# Reading a minibinder interface on a Vibrio acyl-CoA synthetase

A phenylalanine in a loop was the most distinctive residue of this site, offering an aromatic ring beside a short, largely polar helix. The target was an acyl-CoA synthetase from Vibrio, possibly a single domain of it, and the binder was an 84-residue minibinder.

Target sequence: MKKLALLTASIIMTSSAFASNITLTEQKNVDLGTFQSKEQALDAGFNLSESLQNMSSSELRAKLGLFTYTNVHDVNIDDSNVVIEEVAYARDDIQYRAILNVDYHFDAMRSND

Starting binder: SRQAQIDRLFREALERTRKRLRAEHGISDKKYNELIKRYYPGIREWFEDLYDEKSGGGMFNEEEAERFVSLAVDLLVDFLSQQQ

Here is the predicted structure of the unmutated complex.
């Protein structure tokens, strides 16, 4: 039973094929791994969230993997939240997985082949 | 010139990243080249923007270029693995 869906980085392209630039809205789930305590997992999630808020548009482009588009600019974080999952590897081995969900938007031109 | 320096830094960074991915993760040259070719326009445009941003700060060299390109390619590889 899987709990995490695949990344739903859906390309919402409602504009016609003739639009030169469009604004795209996407979501990414960043798996930060597991931690020995809930506090460490929360810290990892919120530290990444704060780091993203301080990144330039170029840095965000790389961090969010926006290379299927060209003329990418104005990359902005709209919202984020931290999800903590308890992962039991044994009755006495419980760890905490941190996931940062990031909502963002950007302007881009669709990459043609 | 700006273009010549970008060409050199980007080419060298891509080559060093290819060697690292083969050595550390067993990614074949064929798979790496296909990945770079598929995403080349986006990665190249991004690298030019990065170069302009960091050159204004004064310290953009081969080591910095490799570090940024390596990160970008690592994220691309992870993204594609998740789509399987």
């Amino acid at each position: 039973m899987k709990k995490l869906a695949l990344l739903t980085a859906s390309i919402i392209m409602t504009s016609s094929a003739f639009a030169s630039n469009i604004t795209l809205t996407e979501q990414k789930n960043v798996d930060l791994g597991t931690f020995q305590s809930k506090e460490q997992a929360l810290d990892a999630g919120f530290n990444l969230s704060e780091s993203l808020q301080n990144m330039s548009s170029s840095e965000l482009r790389a961090k969010l993997g926006l290379f299927t588009y060209t003329n990418v600019h104005d990359v902005n974080i709209d919202d984020s939240n931290v999800v903590i999952e308890e992962v039991a590897y044994a009755r006495d081995d419980i760890q905490y997985r941190a996931i940062l969900n990031v909502d963002y938007h950007f302007d881009a031109m669709r990459s043609n082949d | 010139s700006r273009q010549a320096q970008i060409d050199r830094l980007f080419r060298e960074a891509l080559e060093r990243t290819r060697k690292r991915l083969r050595a550390e993760h067993g990614i074949s040259d064929k798979k790496y080249n296909e990945l770079i070719k598929r995403y080349y326009p986006g990665i190249r445009e991004w690298f030019e923007d990065l170069y302009d941003e960091k050159s204004g700060g004064g310290m953009f060299n081969e080591e910095e270029a490799e570090r940024f390109v390596s990160l970008a390619v690592d994220l691309l590889v992870d993204f594609l693995s998740q789509q399987q």

Every structure and binding effect described here was computed, and none was measured.

Target Phe67 lay in the loop running from Gly65 to Val72, and the helix before it carried Ser58, Glu59, Arg61, Ala62 and Lys63. The binder faced these with its second and third helices. Each trial made substitutions in the running best, initially the starting design, and was compared with it. All substitutions were in the binder.

## The Phe67 loop and the second helix

Trial 1 combined p.Tyr39Asp and p.Pro41Gln in helix 2 with p.Ala72Leu and p.Leu75Ala in helix 3. Tyr39 had rested on target Phe67 and Thr68, Pro41 had grazed Thr70, Ala72 had met Phe67, and Leu75 had lain against Lys63. The set was computed to be unfavorable. No reliable pose emerged, although placing a charged aspartate beside the target's phenyl ring was one plausible cost.

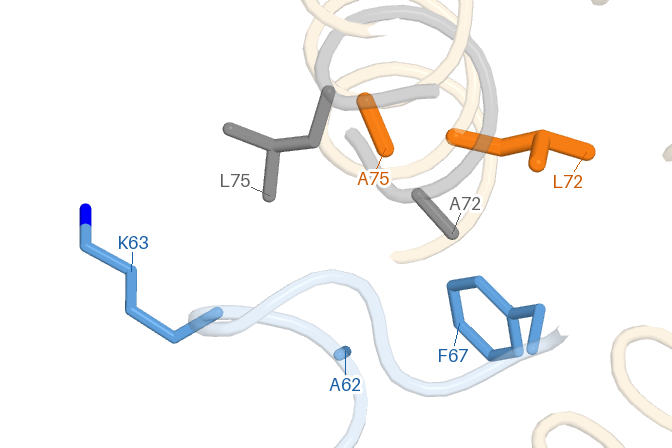
Substitutions p.Leu75Ala and p.Ala72Leu are overlaid on the earlier pose near target Ala62, Lys63 and Phe67, with old side chains gray, new ones orange and target residues blue. The close-ups each come from a single predicted structure, whose polar contacts are dashed; the text counts only contacts that most of the models share.

Trial 2 made p.Glu34Gln, at a helix 2 position with no persistent target contact. Predicted binding was about the same, and the starting design was retained. Glutamine made no lasting contact either, so the charge there probably mattered little.

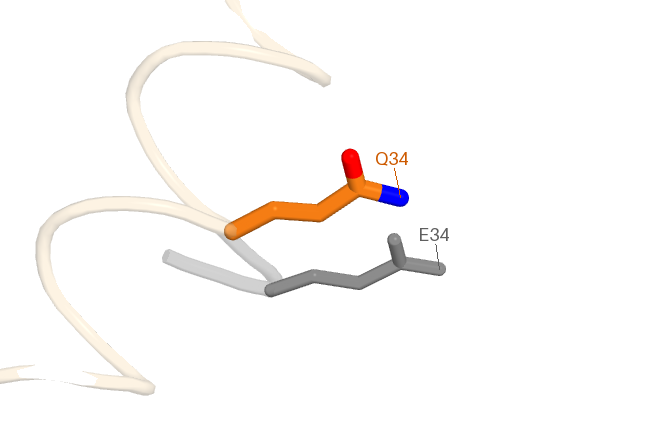
Substitution p.Glu34Gln is shown, with no target residue near enough to draw.

Trial 3 paired p.Tyr39Leu with p.Gly42Trp. Tyr39 had covered target Phe67 and Thr68, while the backbone of Gly42 had hydrogen-bonded to target Arg61. The variant was expected to be a weaker binder. It could not be placed with confidence, leaving open whether the lost ring at 39 or the added ring at 42 was responsible.

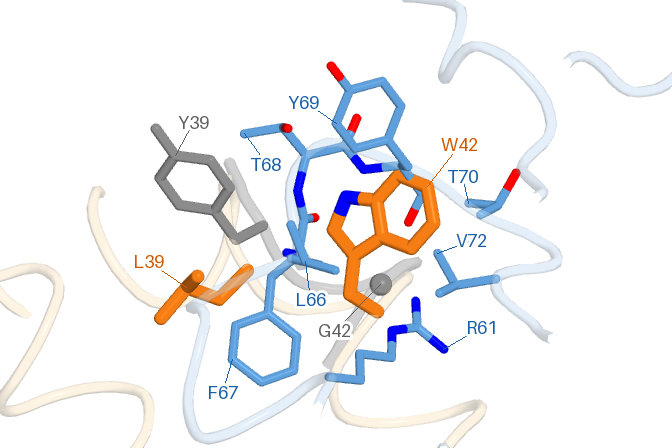
Substitutions p.Gly42Trp and p.Tyr39Leu are laid onto the earlier pose beside target Arg61 and Leu66 through Thr70.

Trial 4 introduced p.Ile43Ala, p.Glu45Arg, p.Trp46Phe and p.Glu53Ile. Ile43 had touched target Phe67, and Glu45 had formed a salt bridge with target Arg61. Trp46 had lain against target Arg61, Ala62 and Phe67 while hydrogen-bonding to the Ser58 backbone, and Glu53 had bonded to target Ser56, close to the like charge of Glu59. The result was a predicted loss, with no dependable pose. Arginine at 45 may have repelled target Arg61, and phenylalanine lacked the indole NH with which tryptophan donates a hydrogen bond.

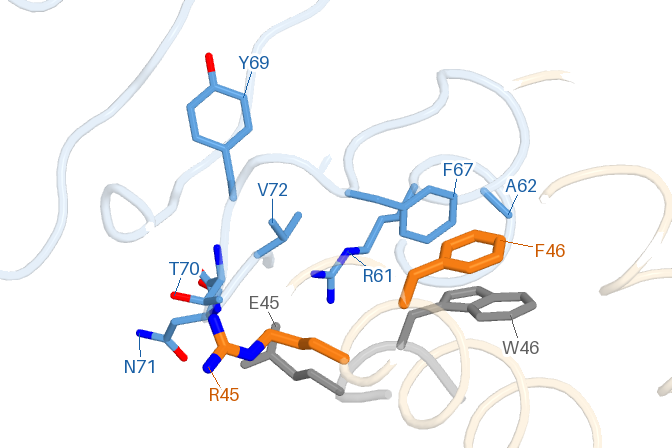
Substitutions p.Trp46Phe and p.Glu45Arg are superposed on the earlier pose near target Arg61, Ala62, Phe67 and Asn71.

Trial 5 made p.Tyr39Met, p.Glu45Tyr and p.Trp46Met. Both old aromatic residues had touched target Phe67, and Glu45, besides its salt bridge, had contacted target Thr70 and the Asn71 backbone. This combination was computed to be unfavorable, and its placement was uncertain. Flexible methionines may have replaced flat rings poorly, and tyrosine offered no charge to pair with target Arg61.

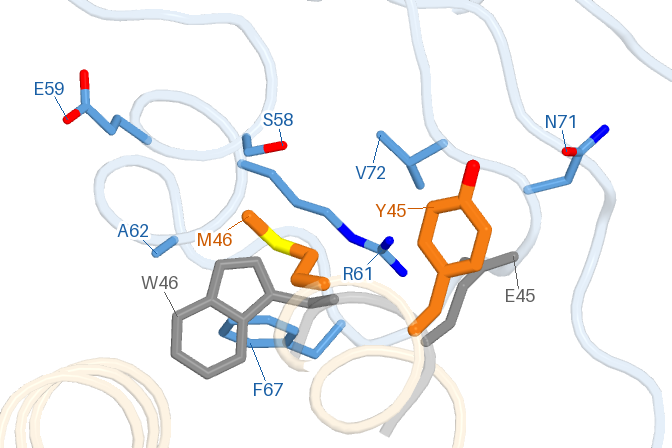
Substitutions p.Trp46Met and p.Glu45Tyr are overlaid on the earlier pose among target Ser58, Arg61, Phe67 and Asn71.

## The third helix and its neighbors around Ala62

Trial 6 combined p.Glu53Met, p.Leu75Pro and p.Phe79Trp. Glu53 had bonded to target Ser56 near Glu59, Leu75 had leaned on target Lys63, and Phe79 had only brushed target Lys28. A predicted gain made this the running best.

The binder shifted on the target. Pro75 met target Ala62 and Lys63, Trp79 lay against target Lys28 and Val30 and hydrogen-bonded to the Lys63 backbone, and Met53 had no stable partner. Binder Trp46, Leu76 and Gln82 gained contacts with target Ser58, Gly65 and Asp31, respectively, while binder Lys54 lost its salt bridge to Glu59. The larger ring or relief of charge repulsion may have helped, but no substitution was isolated.

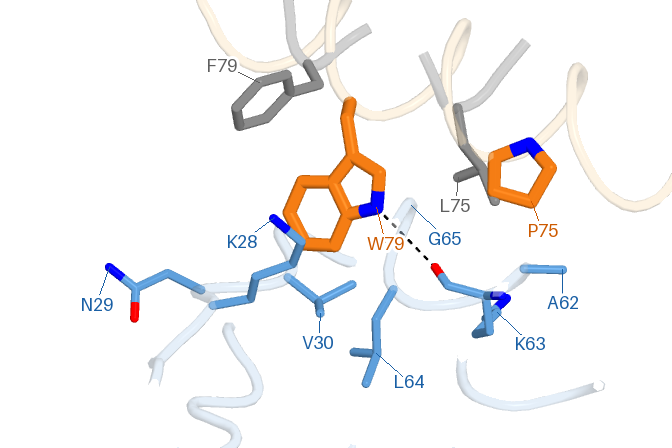
Substitutions p.Phe79Trp and p.Leu75Pro appear with target Lys28, Val30, Ala62 and Lys63.

Trial 7 tested p.Ala72Leu and p.Leu76Trp. Both old residues had touched target Phe67, and Leu76 had also reached Gly65. The predicted loss was large. No trustworthy pose was found, but enlarging two side chains a helical turn apart could have crowded the target's ring.

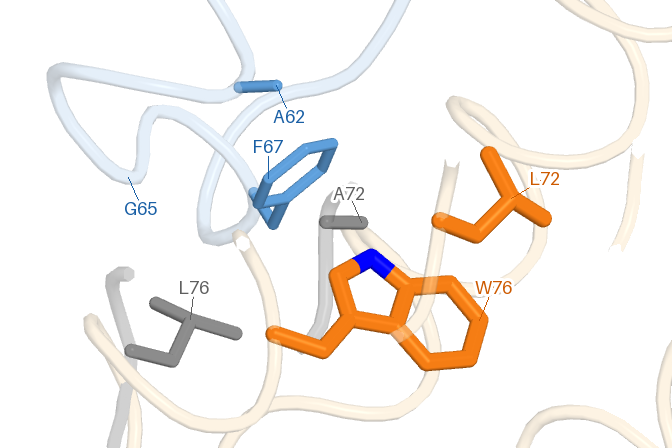
Substitutions p.Leu76Trp and p.Ala72Leu are laid onto the earlier pose by target Ala62, Gly65 and Phe67.

Trial 8 made p.Leu50His and p.Leu76His. Leu50 had just reached target Ser58, whereas Leu76 had sat against target Gly65 and Phe67. A weaker binder was expected. Its contacts could not be assigned reliably, though polar histidine may have suited the surface of Phe67 less well than leucine.

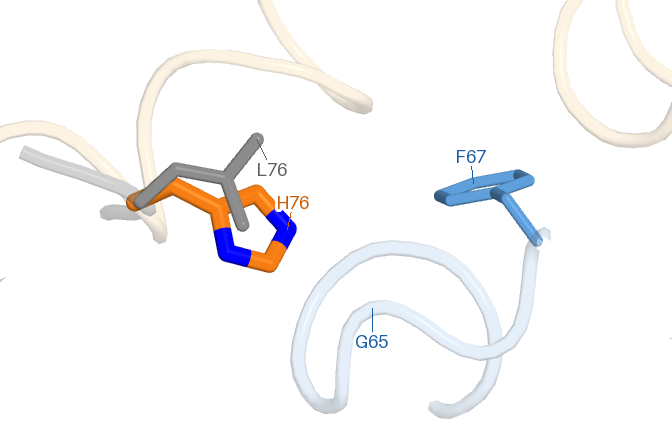
Substitution p.Leu76His is shown beside target Gly65 and Phe67.

Trial 9 lengthened an acidic side chain through p.Asp78Glu, where aspartate had no regular target partner. The change was computed to be roughly neutral and was not kept. Glutamate likewise found no partner in this pose, which probably explained the indifference.

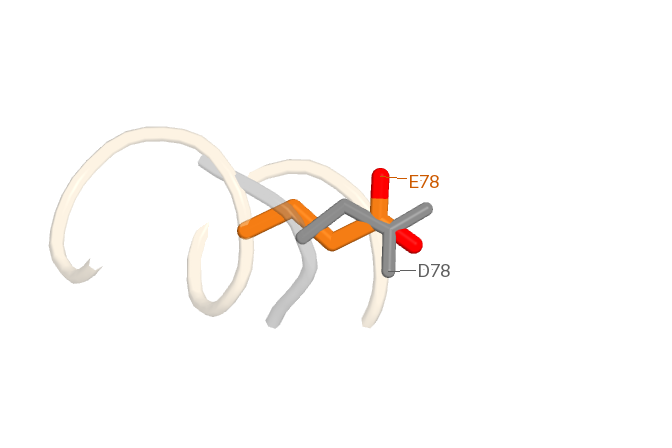
Substitution p.Asp78Glu appears with no target residue within drawing distance.

Trial 10 brought together p.Trp46Gln, p.Leu71Glu and p.Leu76Phe. Trp46 had bonded to target Ser58 and spanned Arg61, Ala62 and Phe67. Leu71 had skimmed target Ala62, and Leu76 had met Gly65 and Phe67. The variant was expected to be a much weaker binder, and it had no well-defined pose. Losing the broad indole surface was a likely contributor, though the other two substitutions could also have mattered.

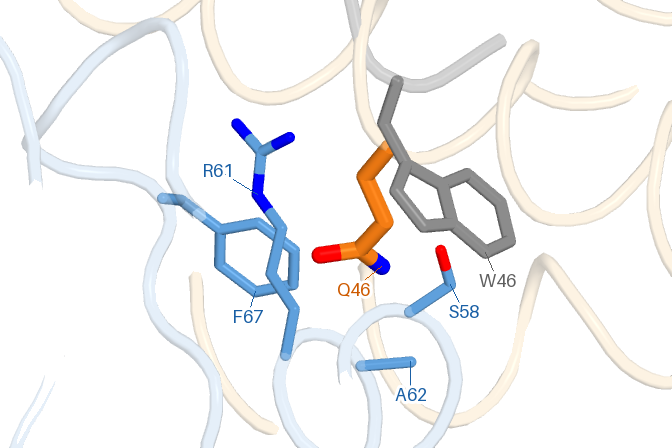
Substitution p.Trp46Gln is shown among target Ser58, Arg61, Ala62 and Phe67.

Trial 11 enlarged two small residues with p.Gly42Leu and p.Ala72Met. Gly42 had made glancing contact with target Arg61, Phe67 and Tyr69, and Ala72 had abutted Phe67. The pair was computed to be strongly unfavorable, with no credible placement. Every variant that enlarged Ala72 had given a predicted loss, suggesting limited room there, although each carried other substitutions too.

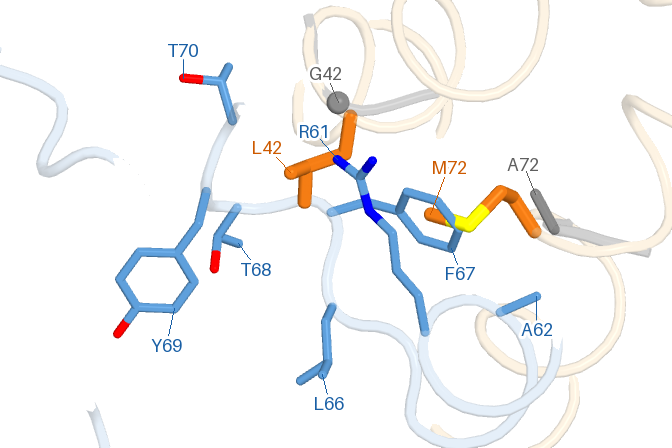
Substitutions p.Gly42Leu and p.Ala72Met are superposed on the earlier pose near target Arg61, Ala62, Phe67 and Tyr69.

Trial 12 combined p.Ala23Glu, at a helix 1 position without steady contact, and p.Pro75Phe, where proline had touched target Ala62 and Lys63. This design was expected to be a stronger binder and became the running best.

The pose moved again, and Phe75 settled on target Glu59 and Ala62 while Glu23 stayed unengaged. Binder Asp49 and Lys54 formed salt bridges with target Arg61 and Glu59, respectively. Binder Trp46 traded a hydrogen bond to Ser58 for packing against it, Ala72 left target Phe67, and Leu76 left Gly65. Phenylalanine was the likelier cause, since it supplied a broad surface and replaced a proline, which tends to strain a helix.

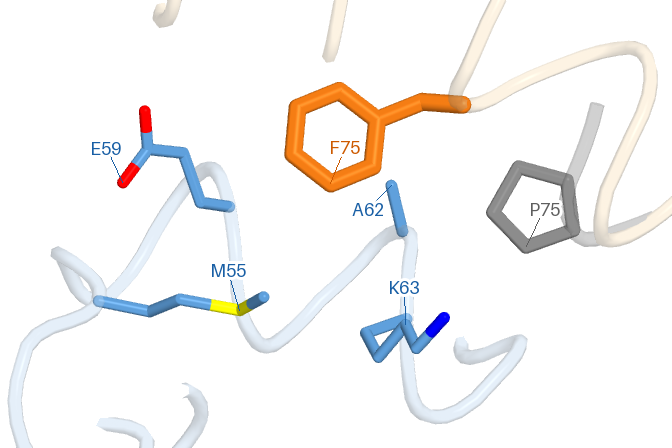
Substitution p.Pro75Phe appears with target Met55, Glu59, Ala62 and Lys63, the old binder laid onto the new pose.

## The surfaces of Glu59 and Phe67

Trial 13 made p.Lys54Glu and p.Phe75Leu. Lys54 had paired with target Glu59, and Phe75 had covered Glu59 and Ala62. The outcome was a predicted loss. Leu75 kept both neighbors with a smaller side chain, while Glu54 put a negative charge near target Glu59. Turning attraction into repulsion probably contributed, perhaps along with reduced packing.

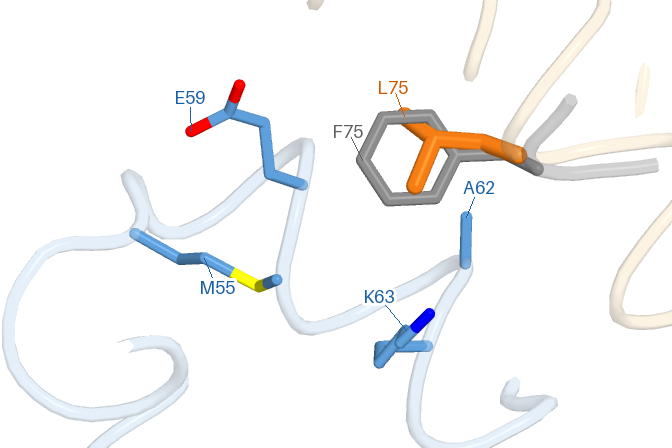
Substitution p.Phe75Leu is shown against target Met55, Glu59, Ala62 and Lys63.

Trial 14 swapped two side chains through p.Tyr39Ile and p.Ile43Tyr. Both had contacted target Phe67, and Tyr39 had also met Thr68. The swap was computed to be highly unfavorable. The new residues kept those partners, but binder Asp49 and Lys54 lost their salt bridges and Phe75 parted from target Glu59. A changed fit at the loop apparently disturbed contacts farther along the interface.

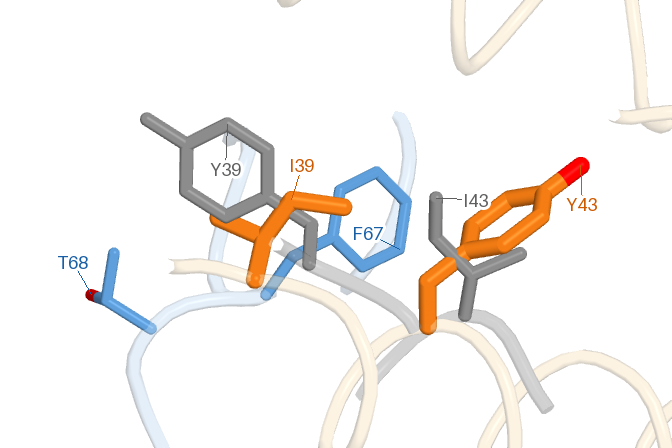
Substitutions p.Tyr39Ile and p.Ile43Tyr appear beside target Phe67 and Thr68.

Trial 15 paired p.Ile43Phe with p.Trp79Val. Ile43 had touched target Phe67, and Trp79, in the current pose, had rested on target Gly65 and Phe67. A large predicted loss followed. Phe43 still met Phe67, and Val79 touched Ala62 and Phe67, but target Arg61 lost its bonds to binder Gly42 and Asp49. An aromatic ring at 43 may again have fitted poorly, or valine may have been too small to cover the loop.

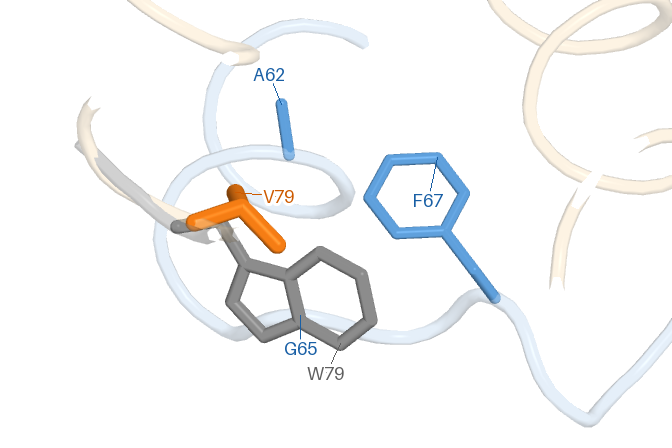
Substitution p.Trp79Val is shown near target Ala62, Gly65 and Phe67, the old binder overlaid on the new pose.

## The serines and the loop from Phe67 to Thr70

Trial 16 restored the original residue at 53 with p.Met53Glu alone. Methionine had by then come to rest on target Ser56. The substitution was computed to be favorable and was carried forward. Glu53 hydrogen-bonded to target Ser56, Ser58 and the Ser58 backbone, and also packed against Ser58. A carboxylate accepts hydrogen bonds far better than methionine, which likely explained the predicted gain. The reverse change had been part of trial 6, but with other substitutions and in a different pose.

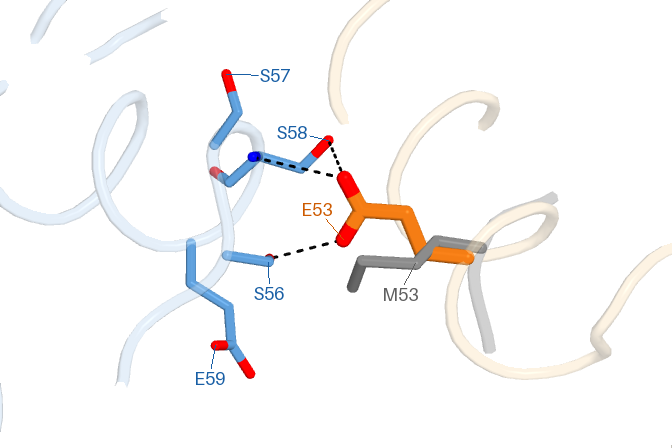
Substitution p.Met53Glu appears with target Ser56, Ser57, Ser58 and Glu59.

Trial 17 combined p.Glu34Gln, p.Gly42Tyr, p.Asp78Glu and p.Trp79Phe. Glu34 had lacked a partner, the Gly42 backbone had bonded to target Arg61, Asp78 had by now paired with target Lys63, and Trp79 had covered Gly65 and Phe67. The set gave a predicted gain and became the running best.

Tyr42 lay along target Phe67, Thr68, Tyr69 and Thr70. Glu78 kept the salt bridge and added packing on Lys63, Phe79 retained the tryptophan's partners, and Gln34 remained free. Binder Tyr39 gave up target Thr68, and Ile43 gave up Phe67. The tyrosine's coverage of the loop was an attractive explanation, but its share could not be separated.

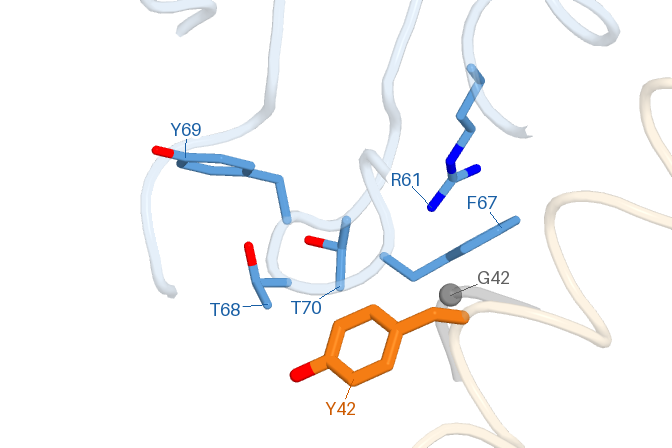
Substitution p.Gly42Tyr is shown with target Arg61 and Phe67 through Thr70.

Trial 18 made p.Tyr42Asn and p.Leu71Phe. Tyr42 had spanned the target loop, and Leu71 had lightly brushed target Glu59. Predicted binding was essentially unchanged, so the running best stood. Asn42 touched target Phe67 and hydrogen-bonded to Thr70 and the backbones of Phe67 and Tyr69, while Phe71 leaned on Glu59. Binder Ile43 regained Phe67, but Leu50 and Glu53 lost contacts with target Ser58. Polar bonds may have stood in for aromatic packing, with gains and losses roughly cancelling.

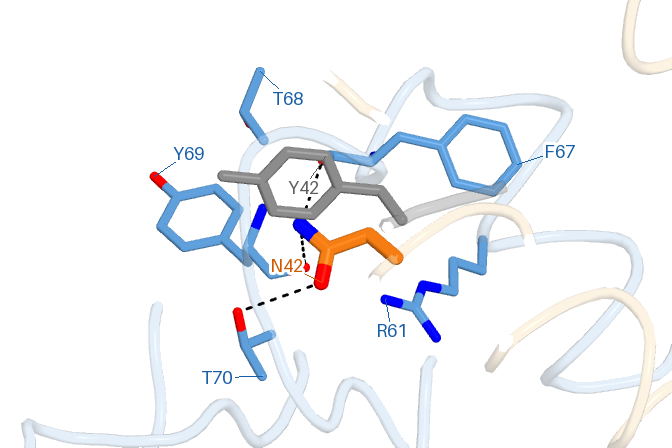
Substitution p.Tyr42Asn appears beside target Arg61, Phe67, Thr68, Tyr69 and Thr70.

Trial 19 introduced p.Leu50Trp, p.Glu53Met, p.Phe75Glu and p.Phe79Leu. Leu50 had touched target Ser58, and Glu53 had bonded to Ser56 and Ser58. Phe75 had covered target Met55, Glu59 and Ala62, and Phe79 had met Gly65 and Phe67. A far weaker binder was expected, and its pose was unresolved. Removing the carboxylate from the serines and placing another near target Glu59 were both plausible costs.

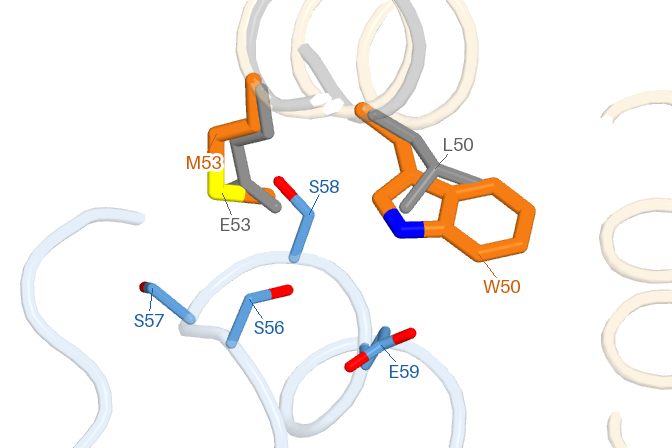
Substitutions p.Glu53Met and p.Leu50Trp are laid onto the earlier pose by target Ser56 through Glu59.

## The whole interface

The best design overall came from trial 17. It had a confidently modelled interface and was expected to be a far stronger binder than the start, from which it differed by p.Ala23Glu, p.Glu34Gln, p.Gly42Tyr, p.Leu75Phe and p.Asp78Glu.

Final binder: SRQAQIDRLFREALERTRKRLREEHGISDKKYNQLIKRYYPYIREWFEDLYDEKSGGGMFNEEEAERFVSLAVDFLVEFLSQQQ

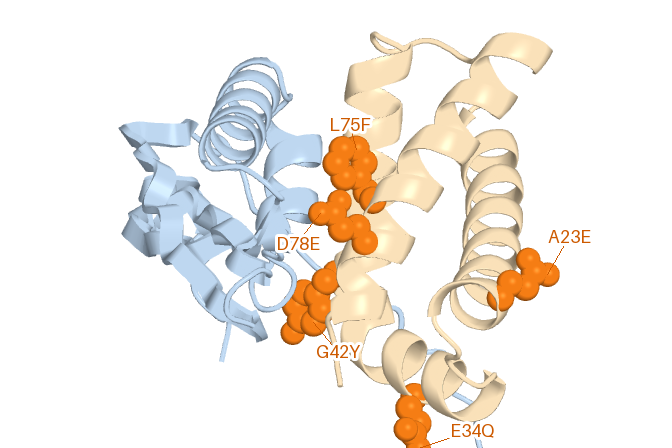
The whole final complex is shown with the target pale blue, the binder pale orange and side chains that differ from the start as orange spheres.

The predictions favored a binder that surrounded target Phe67 with aromatic side chains: Tyr39, Tyr42, Trp46 and a phenylalanine or tryptophan at 79. Asparagine was a possible alternative at 42, at least alongside Phe71. They also favored binder Phe75 over target Met55, Glu59 and Ala62, with Leu50 retained against Ser58. Around this core they favored complementary polar groups, with binder Glu45 facing target Arg61, Lys54 facing Glu59, and Glu78 facing Lys63. Binder Glu53, bonded to target Ser56 and Ser58, had the clearest support, because its predicted gain came from a lone substitution.

The predictions disfavored variants that enlarged binder Ala72, put a ring at 43, replaced Tyr39, Trp46 or Leu76, made 79 aliphatic, or brought like charges toward target Glu59 or Arg61 from positions 45, 54 or 75. Those cautions all came from combined substitutions, so they marked changes to avoid without establishing the cost of any one.